Interviewer: The target is a DinB family protein from Bacteroidota.

Target sequence: MKDTVNKLKQLLNSGKKYISNSSESDLSLKPAPEKWSKKEILGHLIDSAINNLQRFTEIQFEDKPYPIRKYNQDELVKANDYQNAEITELLNFWLALNQRIVSVMNQQTEETLNYKIDFGKGEISDLRFLMTDYVDHLEHHLKQIF

Starting minibinder: GYSEAGQRLIDLLTELIASMRASTSPIISDLEFTLFKFAEQRFRQDVAAGKVSEREQERIRALLAEAKALVEAQ

In silico complex, binder last:
């Protein structure tokens, strides 16, 4: 678990530095009408953080295998209107959510990391995988911002 | 054919690739990303446990490479 937490912290620092040093016009640029701006990608990472913090905490007391709940990423980005939000609001929220996630990750034991998760159709994994996947997904999208 | 473990991975990856190719979303869906990472982890576990033959491993690696390219393209 330490490697996953350290990777997350490094990614958060890199993201904070990049976004803090970027112009509003660069962050708001939509490459095409149907493509997301860097602000909208950050908004997607906010939605990912909200949903995964819920998953990481609910699994502690819900029945196992814990059924993974889907969320509609495209509709959430649209409904939040991240394109028109202030970048400092988005950045601070993203960082605060992830500070909470780091704390939750640091609380896990070998027992809790083995809590089983049902991804549907009999595909079973565990909390360790989900937490690692969260950080890999965050990394994937930060590479799209940079 | 393939073992049960090998066939499950082949089926998962084949369906995942088709889904990603058909998608019109501006980015890869969270579920598609997660299922790709899950397939990668399951493959490593199955290789380590001796559950998949060398022939199955070659097929699955090819599917993983194709899926990875789609993930990285969005």
């Amino acid at each position: 678990m330490k490697d996953t937490v350290n990777k997350l912290k490094q990614l958060l620092n890199s993201g904070k530095k990049y976004i803090s040093n970027s112009s509003e016009s660069d962050l708001s640029l939509k490459p095409a009408p149907e493509k997301w701006s860097k602000k909208e990608i950050l908004g997607h990472l906010i939605d990912s953080a909200i949903n995964n913090l819920q998953r990481f905490t609910e699994i502690q007391f819900e029945d196992k295998p814990y059924p993974i709940r889907k969320y509609n990423q495209d509709e959430l980005v649209k409904a939040n209107d991240y394109q028109n939000a202030e970048i400092t609001e988005l950045l601070n929220f993203w960082l605060a959510l992830n500070q909470r996630i780091v704390s939750v990750m640091n609380q896990q034991t070998e027992e809790t990391l083995n809590y089983k998760i049902d991804f549907g159709k009999g595909e079973i994994s565990d909390l360790r995988f989900l937490m690692t996947d969260y950080v890999d997904h965050l990394e994937h999208h930060l590479k799209q911002i940079f | 054919g393939y073992s049960e473990a090998g066939q499950r991975l082949i089926d998962l990856l084949t369906e995942l690739i088709a889904s990603m190719r058909a998608s019109t979303s501006p980015i890869i869906s969270d579920l598609e990303f997660t299922l790709f990472k899950f397939a990668e982890q399951r493959f490593r576990q199955d290789v380590a446990a001796g559950k998949v033959s060398e022939r199955e491993q070659e097929r699955i690696r090819a599917l993983l490479a194709e899926a990875k390219a789609l993930v990285e393209a969005q």

Designer: Every structure and outcome here is a computed prediction, and nothing is measured.

Interviewer: The first step swaps the binder's phenylalanine 33 to glutamate and glutamine 74 to asparagine. The ring lies against target Asp136, His137 and His140, while the glutamine grazes Gln144. What happens?

Designer: The pair ranks far worse than the start, which remains our template. Glutamate keeps only target His137, though asparagine hydrogen-bonds to the Gln144 backbone. Trading a ring for an acid near Asp136 is the likelier culprit.

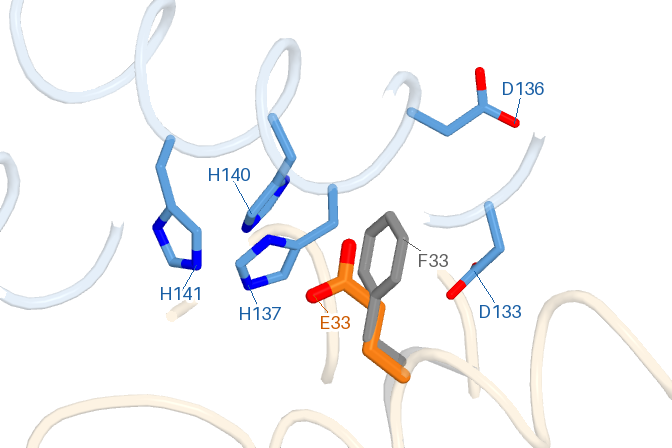
Phenylalanine 33 to glutamate by target Asp136, His137 and His140, with the old side chain gray, the new orange and target residues blue. The close-ups each come from a single predicted structure, whose polar contacts are dashed; a bond that most other predictions lack is treated as absent in the text.

Interviewer: What about arginine 8 to lysine, phenylalanine 33 to isoleucine, lysine 37 to arginine and glutamine 41 to leucine? The arginine pairs with target Glu123, the lysine with Asp136, and both lysine and glutamine touch Phe129.

Designer: That scores below the template. The new arginine pairs with target Asp133 instead, and the other replacements only brush the surface. The losses probably add up.

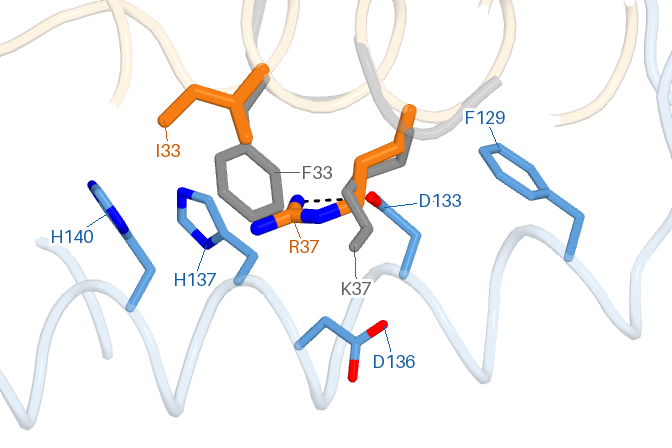
Lysine 37 to arginine and phenylalanine 33 to isoleucine, near target Phe129, Asp133 and Asp136.

Interviewer: Take serine 25 to histidine and threonine 34 to leucine. Serine hydrogen-bonds to target Asp74, and threonine to Asp133 while touching Phe119 and Phe129.

Designer: The ranking barely moves, so neither is kept. Histidine still bonds to target Asp74. Leucine keeps the packing without the hydrogen bond, which suggests that bond is dispensable.

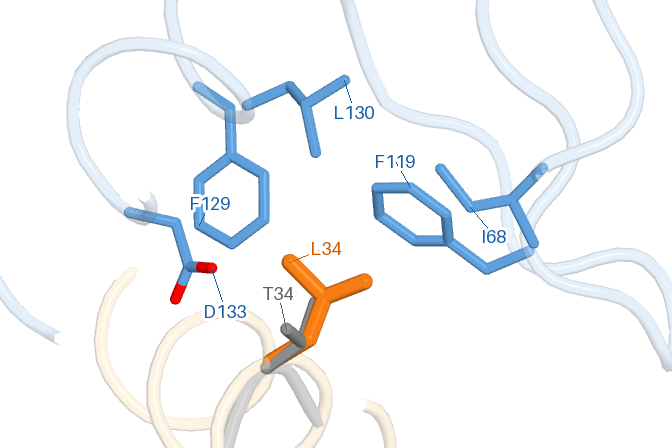
Threonine 34 to leucine among target Phe119, Phe129 and Asp133.

Interviewer: And glutamine 41 to lysine, where the glutamine rests on target Phe129?

Designer: It scores level, and the template stays. Lysine rests on the same ring, presumably through its similar hydrocarbon stem.

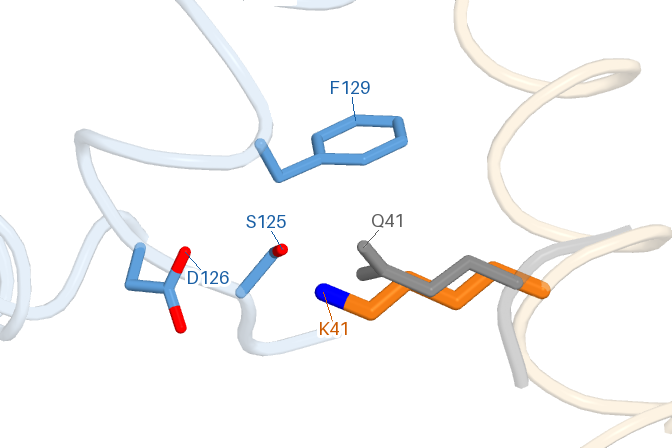
Glutamine 41 to lysine beside target Phe129.

Interviewer: How does threonine 34 to lysine fare, in that spot by target Phe119, Phe129 and Asp133?

Designer: About the same, and it isn't adopted. Lysine leaves the rings, touches target Leu130 and forms a salt bridge with Asp133, but nears positive Arg55. Gains and losses may cancel.

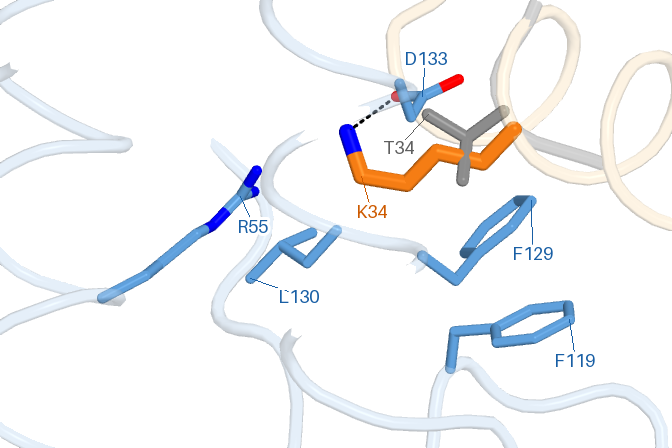
Threonine 34 to lysine near target Arg55, Leu130 and Asp133.

Interviewer: Consider proline 26 to serine, isoleucine 28 to alanine, phenylalanine 33 to tyrosine and valine 71 to glutamate. Proline touches target Lys35 and Trp36, isoleucine's backbone bonds to Gln73, and valine grazes His140 near the phenylalanine.

Designer: Together they rank worse. Tyrosine keeps the ring contacts and bonds to the target's Asp136 backbone, and glutamate bonds to His140. However, serine loses Trp36, and binder Lys37 loses its salt bridge. No single swap can be blamed.

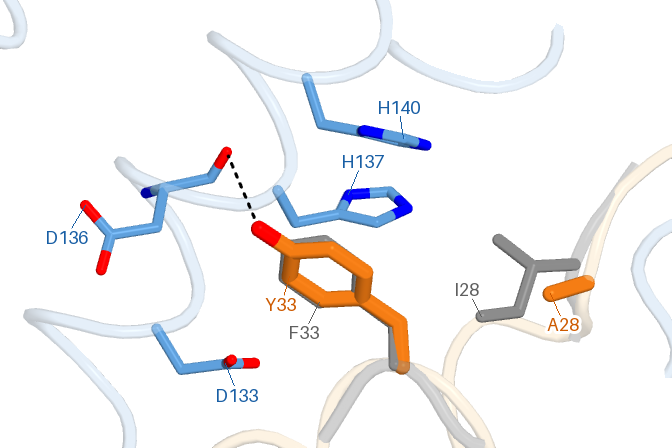
Phenylalanine 33 to tyrosine and isoleucine 28 to alanine, with target Asp136, His137 and His140.

Interviewer: What of phenylalanine 33 to histidine, on the target's Asp136, His137 and His140 patch, with glutamine 74 to glutamate, by its Gln144?

Designer: This falls below the template. Glutamate touches target Gln144, and histidine bonds to Asp133 but loses His140. A smaller, more polar ring may cover the patch poorly.

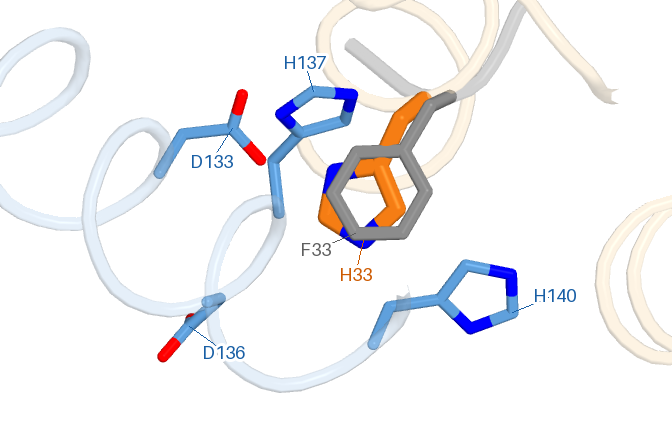
Phenylalanine 33 to histidine near target Asp133, Asp136 and His137.

Interviewer: The binder's Asp30 hydrogen-bonds to target His44, Tyr71 and His137. What does aspartate 30 to glutamate do?

Designer: It ranks better and becomes the template. Glutamate bonds to target Ser48, Asn52 and Tyr71, and forms a salt bridge with Arg55. The extra carbon apparently brings new polar partners within reach.

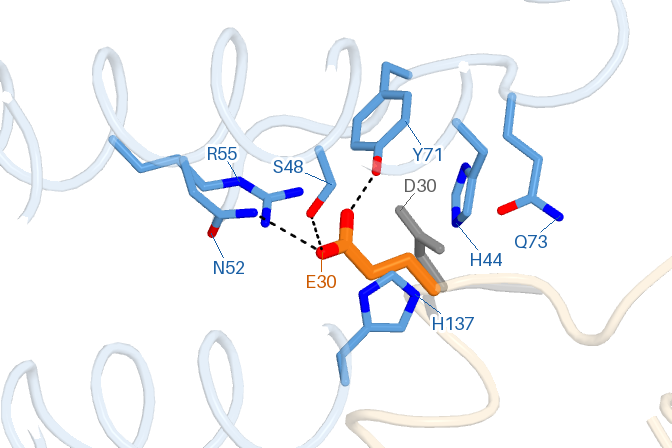
Aspartate 30 to glutamate among target Ser48, Asn52, Arg55 and Tyr71.

Interviewer: And glutamate 30 to histidine, within that same network?

Designer: That scores far below the template. Histidine keeps target Tyr71 and His137 but loses Ser48, Asn52 and Arg55. A rigid ring probably fits this polar pocket badly.

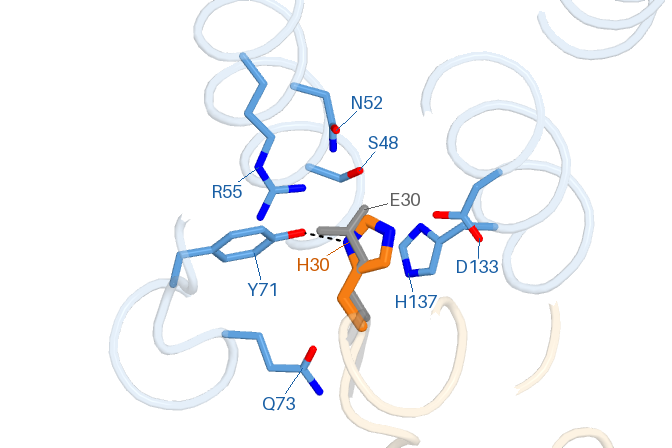
Glutamate 30 to histidine near target Ser48, Asn52 and Tyr71.

Interviewer: What about phenylalanine 33 to valine alone? The ring now touches target Asp133, Asp136, His137 and His140.

Designer: The design ranks far worse. Valine makes no lasting contact, and binder Glu30 loses its salt bridge. Being hydrophobic seems insufficient without reach.

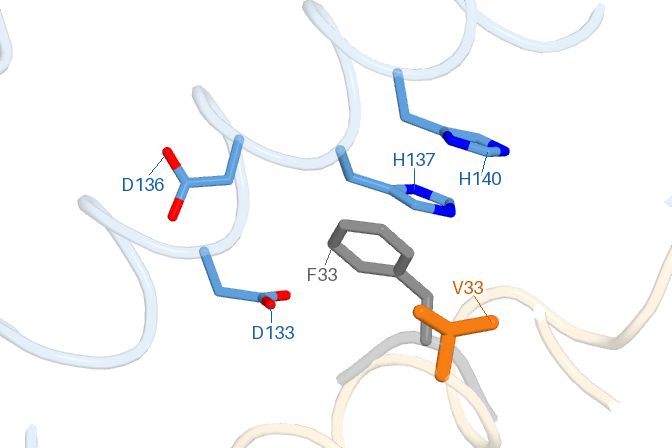
Phenylalanine 33 to valine facing target Asp136, His137 and His140.

Interviewer: This step combines isoleucine 27 to valine, glutamate 30 to serine, phenylalanine 38 to tyrosine and glutamine 74 to arginine. Isoleucine touches target Trp36, His44 and His141, and glutamate fills the polar pocket. Phenylalanine lies on the target's Glu123 to Ser125 and Phe129, and glutamine bonds to its Gln144 backbone.

Designer: It scores above the template, and all four carry forward. Valine retains target Trp36 and His141, serine bonds to Tyr71, Gln73 and His137, and arginine keeps the backbone bond. Tyrosine adds Phe119 packing and a hydrogen bond to Glu123, which may help, though the credit can't be separated.

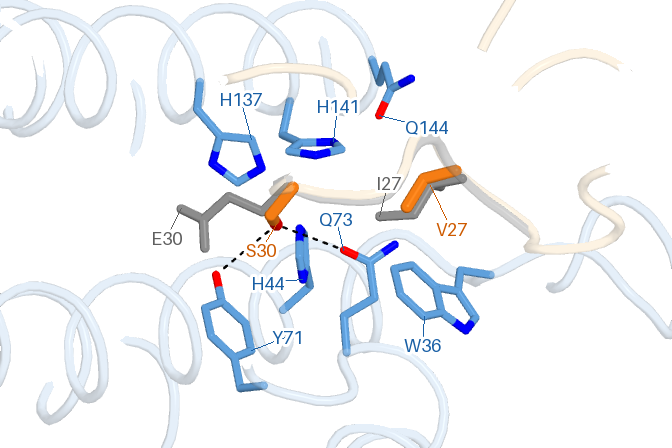
Glutamate 30 to serine and isoleucine 27 to valine, near target Trp36, Tyr71 and His137.

Interviewer: Suppose we pair serine 30 to glutamate with phenylalanine 33 to tyrosine. Serine has the bonds just described, and the ring covers target Asp136, His137 and His140.

Designer: The pair ranks better, giving a new template. Glutamate regains target Ser48 and Asn52, although it sits near negative Asp133. Tyrosine keeps the patch covered and bonds to the Asp136 backbone. Either or both could be responsible.

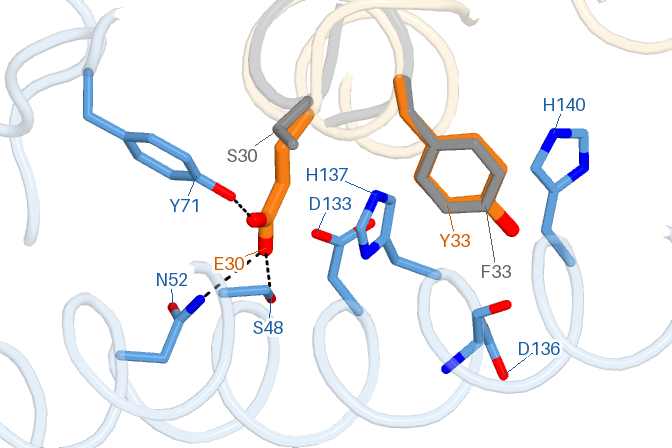
Serine 30 to glutamate and tyrosine replacing phenylalanine 33, near target Ser48, Asn52 and Asp136.

Interviewer: How about serine 25 to glycine and tyrosine 33 to methionine? Serine bonds to target Asp74, and tyrosine spans the histidine patch.

Designer: There is little difference, so the template holds. Glycine loses the hydrogen bond, while methionine still reaches target His137 and His140. A long nonpolar chain can evidently stand in for a ring.

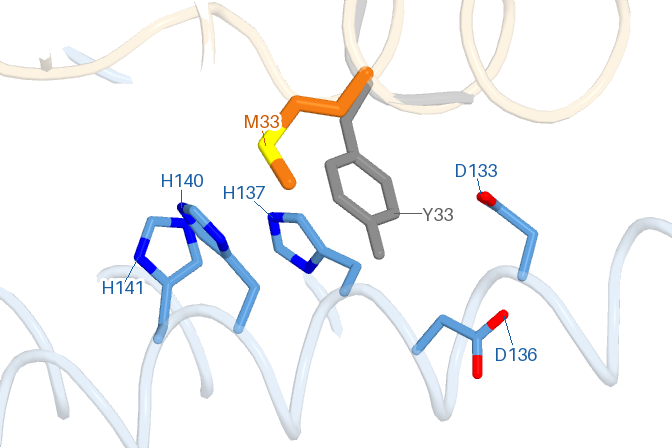
Tyrosine 33 to methionine by target His137 and His140.

Interviewer: The binder's Lys37 touches target Phe129 and pairs with Asp136. What follows from lysine 37 to tyrosine?

Designer: A tie, and lysine stays. Tyrosine gives up the salt bridge but keeps target Phe129, and binder Tyr38 gains contact with target Ile124. Packing may compensate for the charge.

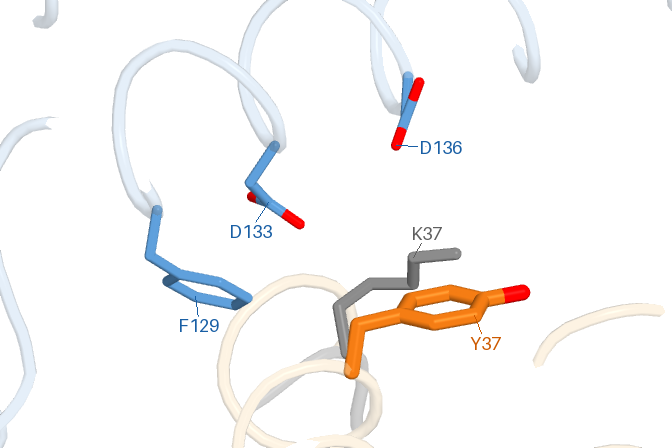
Lysine 37 to tyrosine beside target Phe129 and Asp136.

Interviewer: And serine 25 to aspartate with lysine 37 to valine, at those contacts with target Asp74, Phe129 and Asp136?

Designer: These score below the template. Aspartate faces target Asp74 with a like charge, and valine keeps only Phe129. Since earlier steps tolerate losing either polar bond, repulsion or valine's small size is the likelier cost.

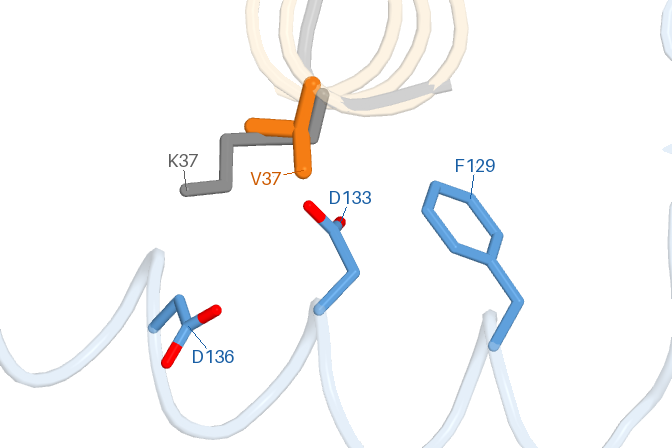
Lysine 37 to valine near target Phe129 and Asp136.

Interviewer: What does leucine 31 to aspartate do, where leucine leans on target Lys70?

Designer: It ranks about level and isn't kept. Aspartate still touches that lysine, though binder Leu35 and Tyr38 lose target Phe119. The position seems permissive.

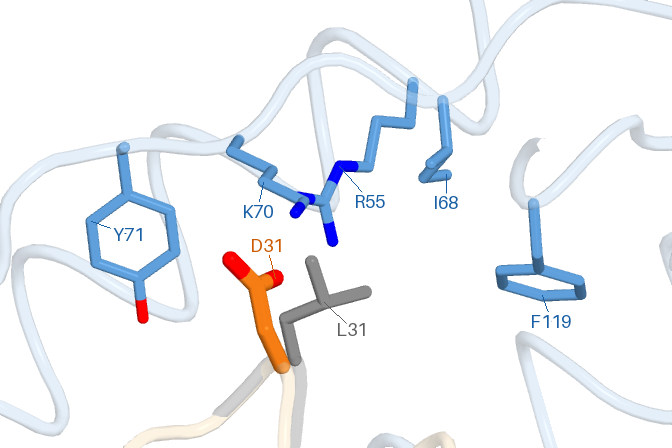
Leucine 31 to aspartate beside target Lys70.

Interviewer: And serine 29 to asparagine? The serine only skims target Lys70 and Gln73.

Designer: The ranking is essentially unchanged, as is the template. Asparagine just brushes target Gln73, so little is probably at stake.

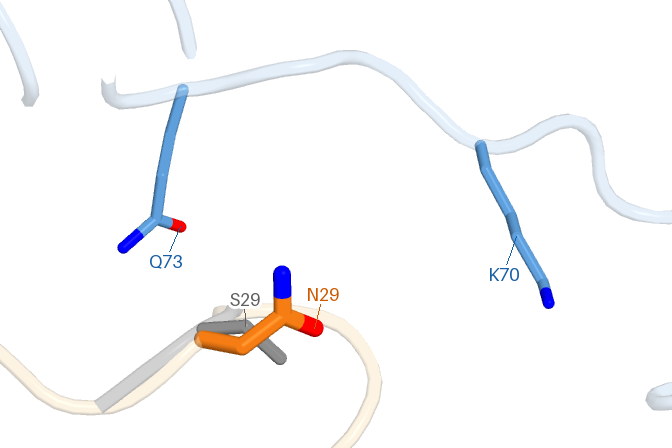
Serine 29 to asparagine near target Lys70 and Gln73.

Interviewer: Take arginine 8 to glutamine and glutamate 30 to lysine. Arginine holds target Glu123 and the Gly122 backbone, and glutamate bonds to Ser48, Asn52 and Tyr71.

Designer: They land far below the template. Glutamine loses steady contact. Lysine pairs with target Asp133, but abandons the glutamate's side-chain hydrogen bonds and approaches positive Arg55. Both swaps plausibly hurt.

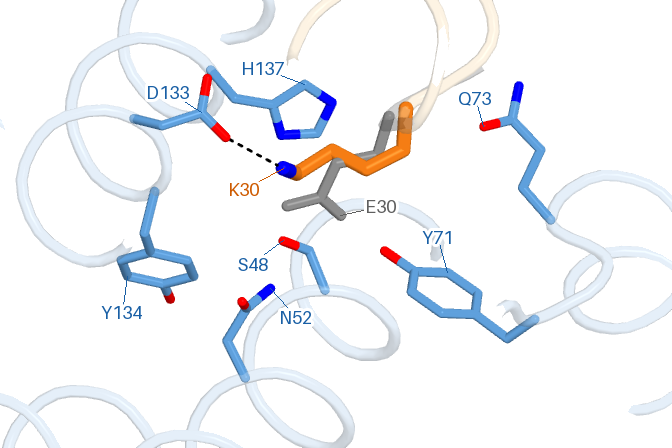
Glutamate 30 to lysine among target Asn52, Tyr71 and Asp133.

Interviewer: What about glutamate 15 to aspartate, proline 26 to arginine, glutamate 30 to lysine and lysine 37 to leucine? In order, the originals engage target Lys121, Trp36, the polar pocket, and Phe129 with Asp136.

Designer: That ranks far worse. No reliable binding arrangement is predicted, so contacts can't explain it, though lysine at position 30 is again a suspect.

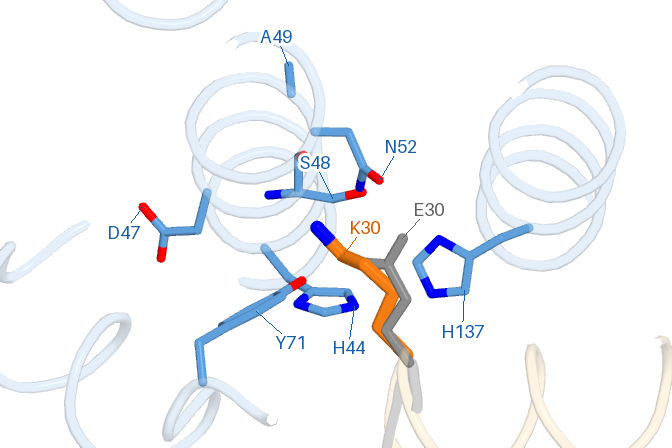
Glutamate 30 to lysine, laid onto the earlier design's pose, near target Ser48, Asn52 and Tyr71.

Interviewer: Which design comes out best overall?

Designer: The template from step twelve, which ranks far better than the start and has a confidently predicted interface. Its changed residues are Val27, Glu30, Tyr33, Tyr38 and Arg74.

Its sequence: GYSEAGQRLIDLLTELIASMRASTSPVISELEYTLFKYAEQRFRQDVAAGKVSEREQERIRALLAEAKALVEAR

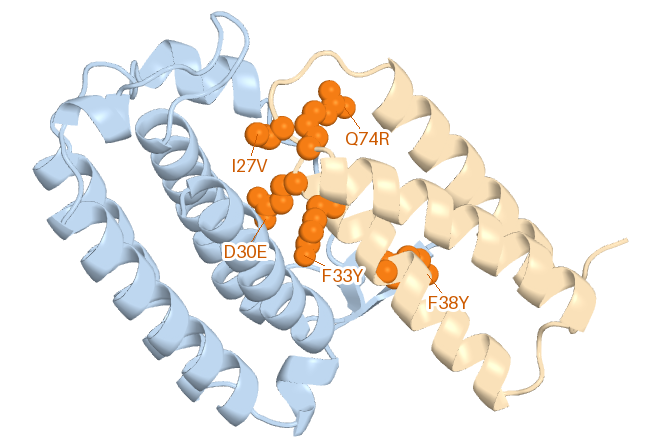
The final complex, with the target pale blue, the binder pale orange and side chains that differ from the start as orange spheres.

Interviewer: So what does this target want from a binder?

Designer: The predictions put most weight on binder positions 30 and 33. At 30 they favor glutamate, hydrogen-bonding to target Ser48, Asn52 and Tyr71, with serine workable in combination. At 33 they favor a large, mostly nonpolar side chain that reaches target His137 and His140: tyrosine, phenylalanine or perhaps methionine.

Around these, the best design sets Pro26 and Val27 against target Trp36, Tyr38 against target Phe119, Phe129 and Glu123, and Arg8 and Glu15 opposite complementary charges, though none is tested alone. Binder positions 29, 31, 34 and 41 tolerate the single swaps tried, and 37 accepts tyrosine.

The predictions disfavor histidine at 30 and valine at 33. From combined swaps, they also caution against lysine at 30, isoleucine, histidine or glutamate at 33, and an acid facing target Asp74.